Fitting a small helical binder to a UspA domain-containing protein

How does a small protein take hold of a surface where oily side chains lie among charges and exposed backbone? Covering nonpolar groups releases water, but covering polar ones has a cost unless they find new partners. That is the problem posed by our target, a UspA domain-containing protein from Gammaproteobacteria.

Here is the target: MFKTILIPVDLEEPAFAQPAIAVALRELDPNGGTLHLMTVMPGFASPLVASFFDPATVKKAHQAVDKHLVDFAAQQLPANVPHSLSVHQGHPAERIIKQAAAINADMIIMSAHHRSRLDSALLGSNSARVVERAQCSVMILRGDALKAT

And here is our starting minibinder, 69 residues long: MSEEFRRYLRFLRRFLEEHAKDVKFKVEGFKRRKTEEEKELARELLKLAKKYGVPFVDPDGNVFILEFN

Predicted structure:
């Protein structure tokens, strides 16, 4: 049983988070365990990209991701599950590792990501970095069954 | 290109589909860029601006739309 479980969510492919949530709900300590769902916002973290937009647009894009993550959690989590949410900007693996440390996560649960074309039988680059550098346990969910849900 | 760049373009396209009228591109951002990545990004942003009618803002705050052939 784990007290704090971190689940990175890719809002571009949210179906990959469903198996991770299901495992997290099974492994979560029923006495005071909490989930933390996080996402890493692409694009606007780079000064290069931000140079093409006015600041109000960058803020609006962040707010849209906030709302999307809130809606996703409301749709996917049972009402009685304690949880928290965060949106980050930057490199996904770096932000996942930093957030796990910041919340003292006991476990990170994430799926093997098929977007990387590097050896689909191996971890995606973000998953591999998280496994390599995280200071807590990391669970990687694998298999074609992840896509059947 | 990199997987991160492709993630960015997918996110931006989806965001513009829902919020284009709330987005303003800066003219300064479309000035000459030197890296191939910067040039590619500018080309893709101009395509999206054309497709969704996204306005531009100059340094004085005037709003306009670049027309493309």
């Amino acid at each position: 049983m784990f007290k704090t479980i971190l689940i990175p969510v890719d809002l571009e492919e949210p179906a990959f988070a469903q198996p991770a949530i299901a495992v997290a709900l099974r492994e979560l300590d029923p006495n005071g365990g909490t989930l933390h769902l996080m996402t890493v916002m692409p694009g606007f973290a780079s000064p290069l990209v931000a140079s093409f937009f006015d600041p109000a647009t960058v803020k609006k894009a962040h707010q849209a991701v906030d709302k999307h993550l809130v809606d996703f959690a409301a749709q996917q989590l049972p009402a009685n599950v304690p949880h928290s949410l965060s949106v980050h900007q930057g490199h996904p693996a770096e932000r996942i590792i930093k957030q796990a440390a910041a919340i003292n996560a006991d476990m990170i649960i994430m799926s093997a990501h098929h977007r990387s074309r590097l050896d689909s039988a191996l971890l995606g680059s973000n998953s591999a970095r998280v496994v390599e550098r995280a200071q807590c346990s990391v669970m990687i969910l694998r298999g074609d069954a992840l896509k059947a849900t | 290109m990199s997987e991160e760049f492709r993630r960015y373009l997918r996110f931006l396209r989806r965001f513009l589909e829902e919020h284009a009228k709330d987005v303003k591109f800066k003219v300064e951002g479309f000035k000459r860029r030197k890296t191939e990545e910067e040039k590619e990004l500018a080309r893709e942003l101009l395509k999206l601006a054309k497709k969704y009618g996204v306005p531009f803002v100059d340094p004085d705050g005037n709003v306009f739309i670049l027309e493309f052939n």

Every structure here is predicted, and every verdict on binding is inferred from those structures, with nothing measured. Each round mutates the best design so far, which I call the parent sequence, and is compared with it.

We begin with arginine in place of Lys24, in a binder loop, and phenylalanine in place of Leu41, in its third helix. The pair is expected to help greatly. Position 24 keeps its backbone hydrogen bond to the target's Thr57. Leu41 touches the target's Leu48, Val49 and Phe52, whereas the new ring rests on Phe52 alone. Elsewhere, binder Phe5 reaches target Leu48, and binder Tyr8 hydrogen-bonds to the backbone of target Gly43. Pairing aromatic rings may contribute, but we cannot divide the credit. Both mutations go forward.

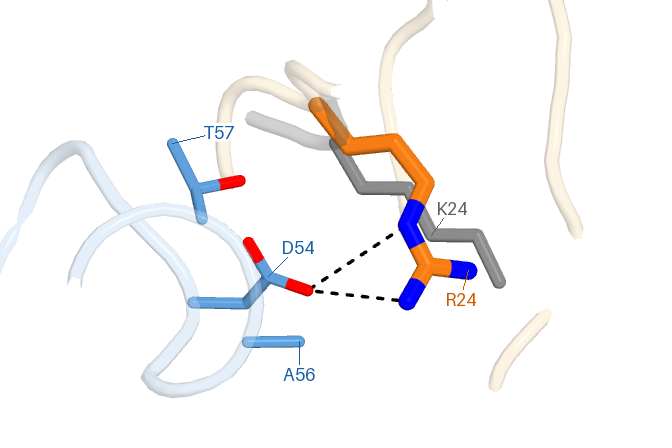
Arginine (orange) in place of the binder's Lys24 (gray), with target residues Asp54, Ala56 and Thr57 in blue. These views use one predicted model apiece and draw its polar contacts as dashes; the text follows the consensus of the predictions, so the two can differ.

Next come lysine in place of Arg24 and valine in place of Phe41, which are predicted to be severely damaging. The backbone bond to target Thr57 goes. Valine touches target Leu48 and Phe52, but binder Glu38 leaves Leu48, and binder Arg10 loses its salt bridge to target Glu12. Valine may be too small here, though either mutation could be responsible. The parent sequence stays.

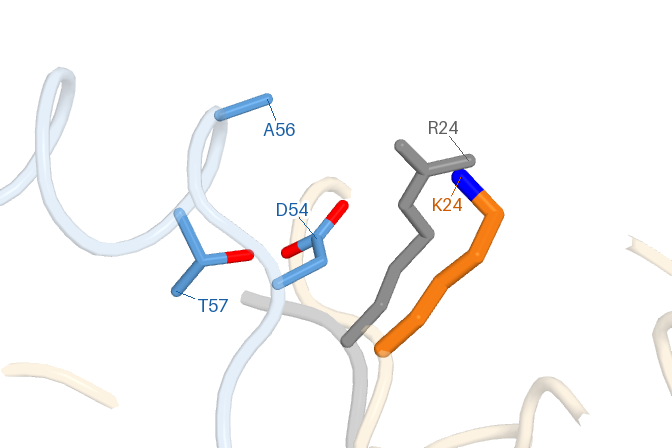
Lysine in place of Arg24, beside the target's Asp54, Ala56 and Thr57.

Now take phenylalanine in place of Tyr8, in the binder's first helix. This is predicted to be advantageous. Without the hydroxyl, the hydrogen bond to target Gly43 is gone, yet the ring still lies against the target's Pro42, Phe44 and Val49, and now meets Phe53. I infer that this nonpolar pocket prefers a plain ring. We keep the mutation.

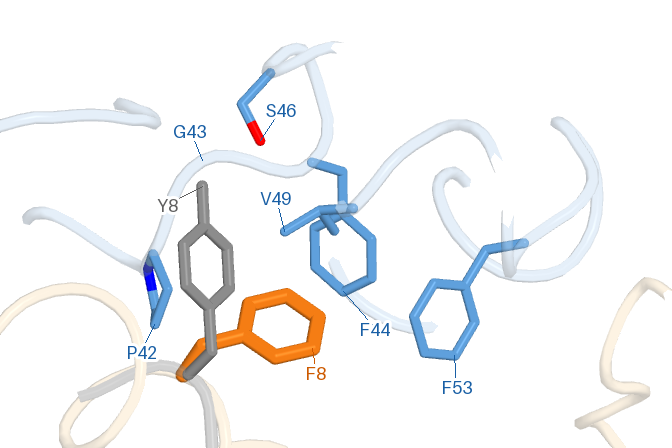
Phenylalanine in place of Tyr8, among the target's Pro42, Gly43, Phe44, Val49 and Phe53.

On the same helix, we try isoleucine in place of Phe5 and isoleucine in place of Arg14. The combination is predicted to be tolerated, with no real gain. Position 5 still touches target Leu48, and position 14 still touches target Glu12, so perhaps a modest hydrocarbon surface suffices at each. Neither mutation is kept.

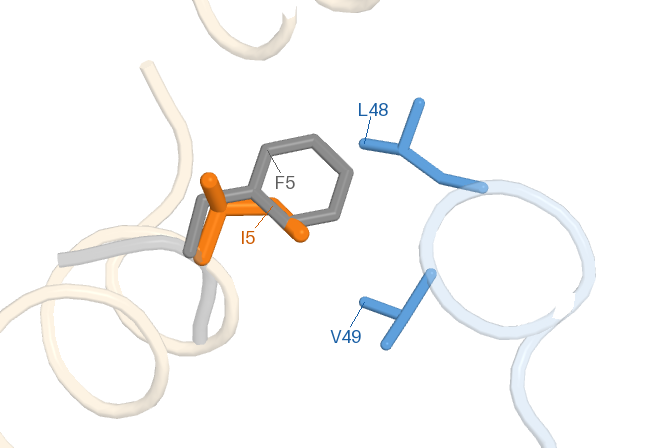
Isoleucine in place of Phe5, near the target's Leu48 and Val49.

The next round puts leucine in place of Arg10, in the first helix, and phenylalanine in place of Leu45, in the third. Together they are expected to hurt. Position 10 gives up its salt bridge and only grazes target Glu12. The ring at 45 extends from target Phe52 to Phe53, while the binder's Ala42 and Val23 lose their respective contacts with those residues. The cost could be the missing charge pair, crowding, or both, and we keep the parent sequence.

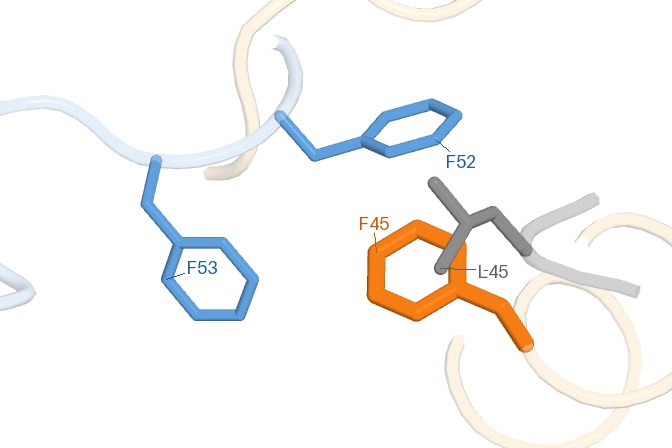
Phenylalanine in place of Leu45, with the target's Phe52 and Phe53.

What about tryptophan in place of Phe8, with leucine in place of Phe41? This is predicted to be damaging, and is set aside. Both positions keep their target partners, so their own contacts do not explain it. Farther off, target Ser51 loses its contact with binder Lys26 and its backbone hydrogen bond with binder Gly29, which may reflect a shifted fit.

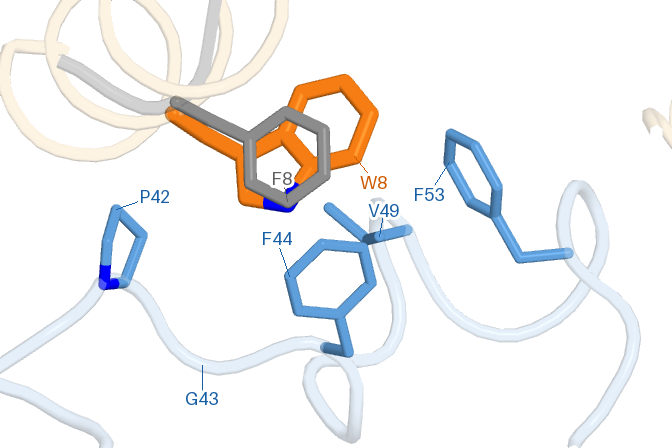
Tryptophan in place of Phe8, among the target's Pro42, Phe44, Val49 and Phe53.

Back in the loop, glycine in place of Arg24 is expected to hurt badly. In the current parent sequence, arginine only brushes the target's Phe52, Phe53 and Thr57, and glycine is similarly detached. Binder Arg10 also comes near the like charge of target Arg115. These contacts hardly account for so large an effect; glycine may make the loop too flexible. Arginine stays.

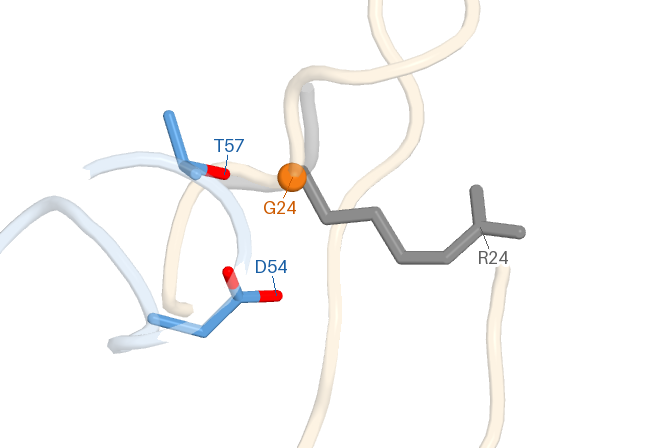
Glycine in place of Arg24, near the target's Asp54 and Thr57.

One step along the loop, we put isoleucine in place of Phe25, and this is expected to help. The old ring rests on target Phe53, whereas isoleucine scarcely reaches Phe52 or Phe53. Meanwhile the binder's Arg32 and Lys34 gain contacts with target Pro47 and Leu48, although binder Ala42 leaves Phe52 and Arg10 approaches target Arg115. A side chain branched near the backbone may favor a more suitable loop shape. Isoleucine joins the parent sequence.

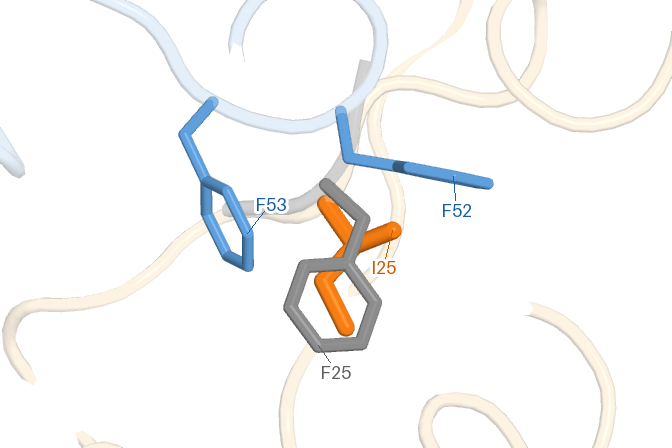
Isoleucine in place of Phe25, beside the target's Phe52 and Phe53.

With valine in place of Ile25, the prediction is essentially no change. Both residues merely skim the target's Phe52 and Phe53, and both branch at the same carbon, which fits the idea that loop shape matters here. We continue with isoleucine.

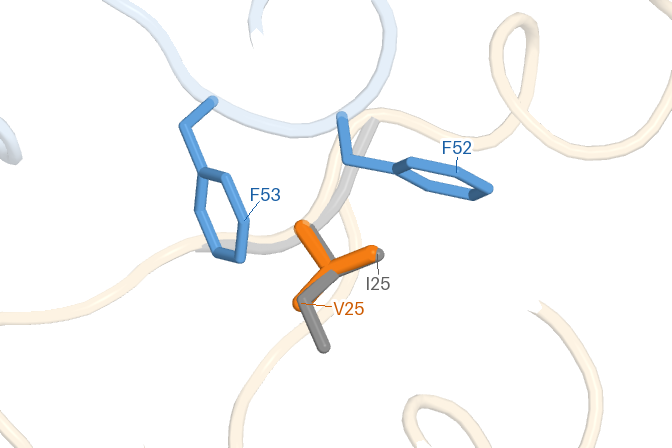
Valine in place of Ile25, beside the target's Phe52 and Phe53.

Moving to the binder's second helix, phenylalanine in place of Gly29 is predicted to be highly damaging. Glycine makes only glancing contact with the target's Ser51 and Phe52. The new ring does settle on Phe52, and backbone bonds form to target Thr57, but binder Lys26 loses its contact with Ser51 and its hydrogen bond to the backbone of target Ala50. Binder His19 also leaves target Ala64. The bulk probably disturbs a close approach that glycine allows, and glycine remains.

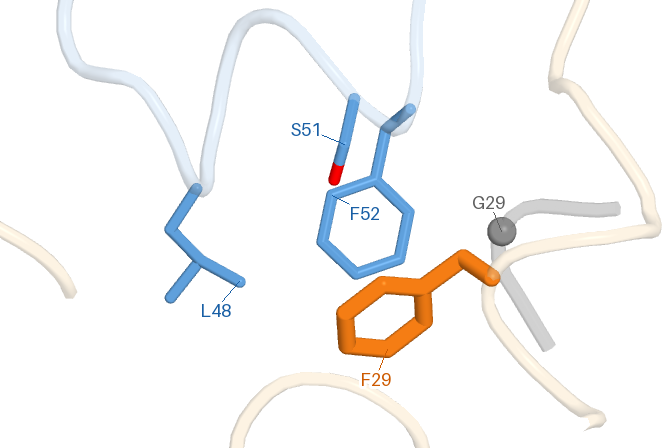
Phenylalanine in place of Gly29, with the target's Leu48, Ser51 and Phe52.

Now consider leucine in place of Phe15, in the first helix, and alanine in place of Arg33, in a loop. These are predicted to be advantageous. Phe15 spans the target's Lys60, Ala61 and Ala64, while leucine touches only Ala61. Arg33 has no lasting partner, and alanine just grazes target Leu48. Elsewhere, binder Arg24 regains its backbone bond to target Thr57 and binder Phe41 reaches target Val49, as the binder's Lys26, Arg32 and Lys34 give up some contacts. Smaller side chains may let the binder seat better, though neither mutation is tested alone. Both are carried forward.

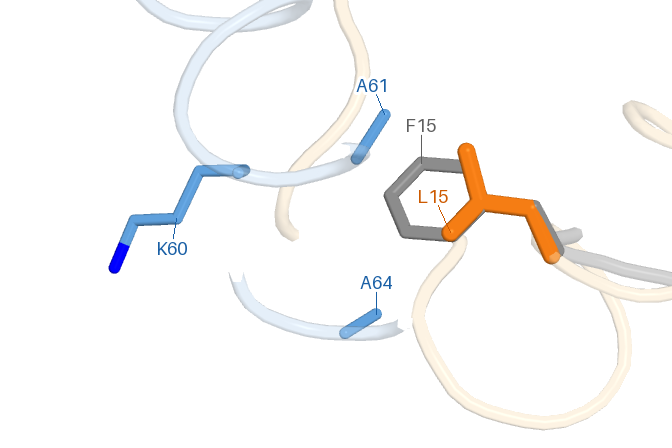
Leucine in place of Phe15, facing the target's Lys60, Ala61 and Ala64.

Lysine in place of Arg32, in the second helix, is predicted to be tolerated. Either long, positive side chain lies against target Ser51. A salt bridge appears between binder Asp22 and target Lys60 without evident benefit, and the parent sequence is unchanged.

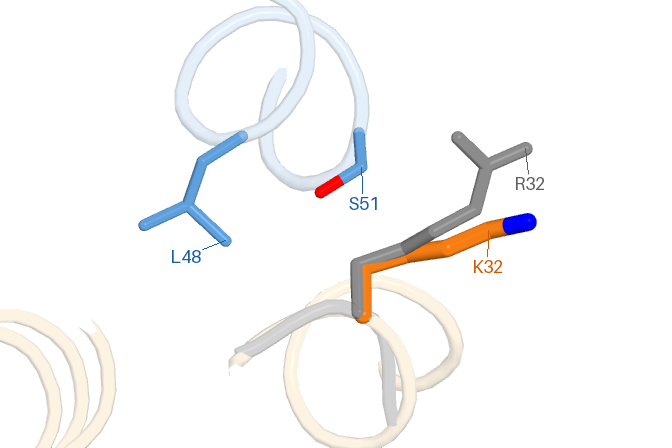
Lysine in place of Arg32, near the target's Leu48 and Ser51.

In the third helix, we try arginine in place of Leu45. It is expected to hurt severely. Leucine sits against target Phe52, but with arginine the binder cannot be placed reliably at all, so we have no new contacts to read. The likely trouble is a charge forced into an oily contact. We keep leucine.

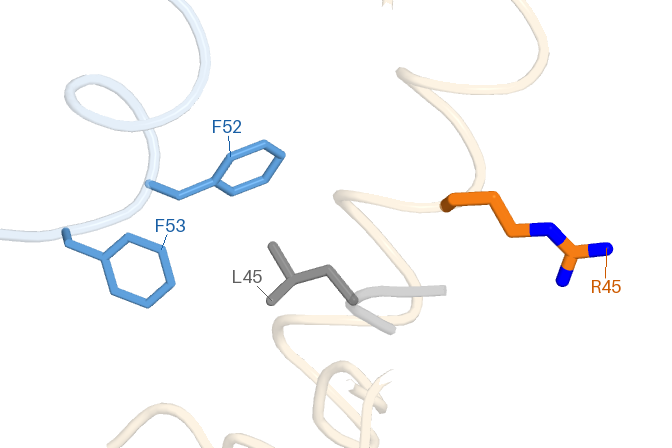
Arginine in place of Leu45, with the variant overlaid on the parent sequence's pose beside the target's Phe52 and Phe53.

Returning to the first helix, methionine in place of Arg7 is predicted to be damaging. Arginine hydrogen-bonds to the target's backbone at Val40 and Gly90 and lies along Pro42 and Pro92. Methionine cannot donate such bonds and hardly meets Pro42, which plausibly explains the loss. The salt bridge to target Glu12 also passes from binder Arg10 to Arg14. The mutation is dropped.

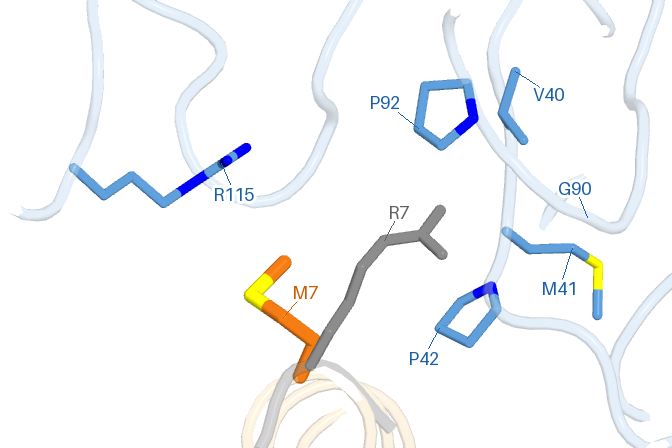
Methionine in place of Arg7, among the target's Val40, Pro42, Gly90 and Pro92.

Another round on that helix brings lysine in place of Arg7 and tryptophan in place of Asp22. The pair is expected to hurt, and is not kept. Lysine loses arginine's backbone bonds and only brushes the target's Asp10 and Pro42. Tryptophan spreads from target Lys60 onto Thr57 and Ala61, while binder Phe11 leaves Ala61 and binder Leu12 leaves target Phe53. Positive charge alone seems insufficient at position 7, though tryptophan may share the blame.

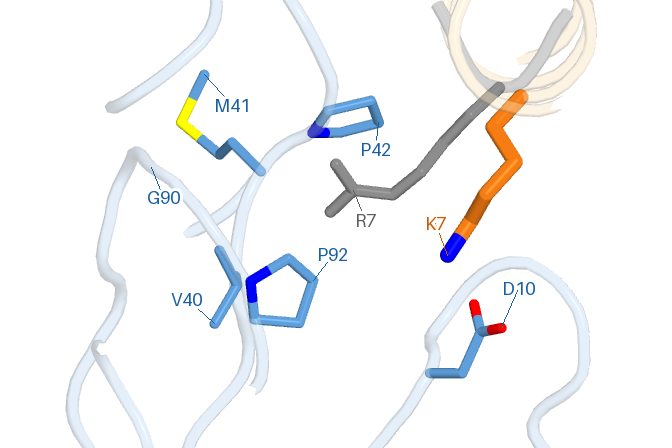
Lysine in place of Arg7, among the target's Asp10, Val40, Pro42, Gly90 and Pro92.

Then we have methionine in place of Phe8 and valine in place of Phe41, a combination predicted to be very damaging. Position 8 keeps the target's Pro42 and Val49 but loses Phe44 and Phe53. Position 41 keeps target Leu48 but loses Val49 and Phe52. Binder Arg24 also loses its backbone bond to target Thr57. Withdrawal from the target's aromatic rings is a likely cause, and both phenylalanines stay.

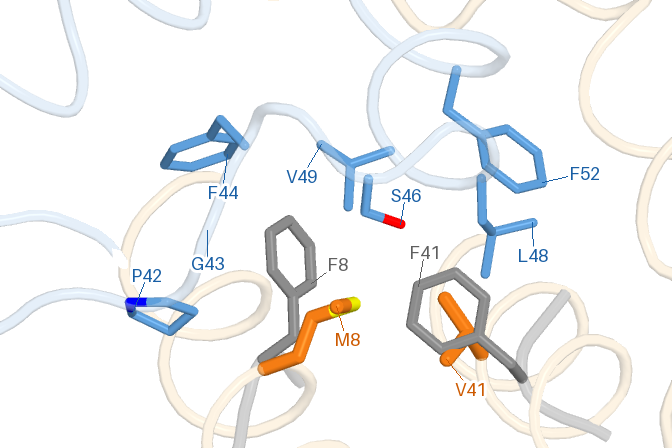
Methionine in place of Phe8 and valine in place of Phe41, with the target's Pro42, Phe44, Leu48, Val49 and Phe52.

Now take lysine in place of Arg24 with aspartate in place of Glu38, in the third helix. These are predicted to be tolerated, and the parent sequence stands. Position 24 loses its backbone bond to target Thr57, aspartate preserves the contact with target Leu48, and binder Ile25 meets target Phe52. This suggests that valine was the larger problem when it accompanied lysine earlier, although the surrounding sequence differs.

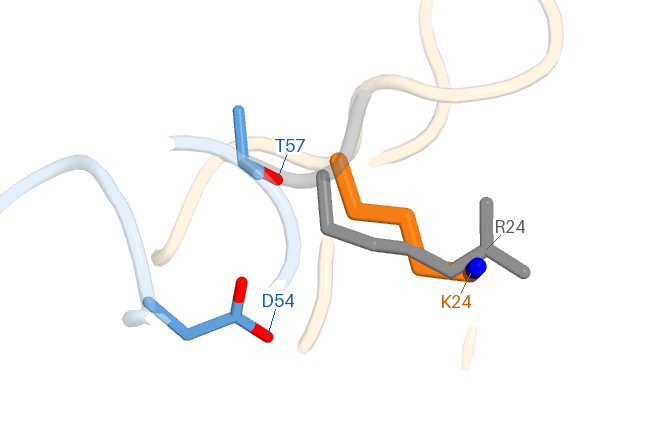
Lysine in place of Arg24, near the target's Asp54 and Thr57.

The best design in this series therefore carries Phe8, Leu15, Arg24, Ile25, Ala33 and Phe41. Together these mutations are expected to help greatly relative to the start, and the interface is predicted with confidence.

Its sequence is: MSEEFRRFLRFLRRLLEEHAKDVRIKVEGFKRAKTEEEKEFARELLKLAKKYGVPFVDPDGNVFILEFN

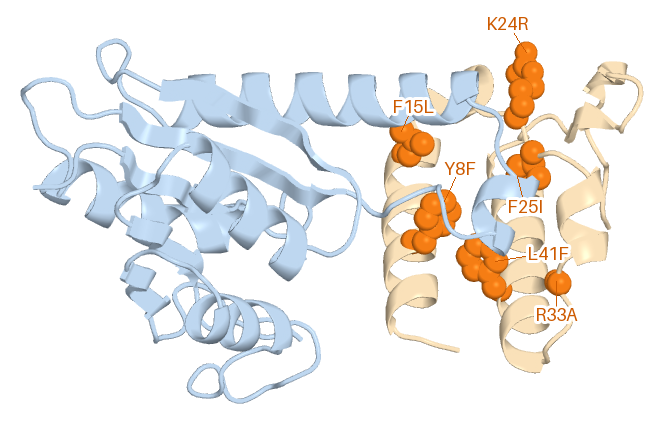
The final complex, with the target in pale blue, the binder in pale orange and the side chains that differ from the start as orange spheres.

So what does this target want? The predictions favor a nonpolar cover over its stretch from Met41 to Phe53. On the binder, that means phenylalanine at 8 against target Pro42, Phe44, Val49 and Phe53, phenylalanine at 41 against Leu48, Val49 and Phe52, and leucine at 45 against Phe52. The binder's Phe11, Leu12 and Phe30 complete that cover, and its Lys26 pairs backbone to backbone with target Phe52, though these positions go untested.

At the polar edge, the predictions favor arginine at binder position 7, bonding to the target's backbone, and less certainly arginine at 10, opposite target Glu12. They also favor isoleucine or valine at 25, arginine or lysine at 24, glycine at 29, and leucine at 15 together with alanine at 33. They warn against arginine at 45, glycine at 24, a bulky ring at 29, giving up arginine's hydrogen bonds at 7, and removing the rings at 8 and 41 together.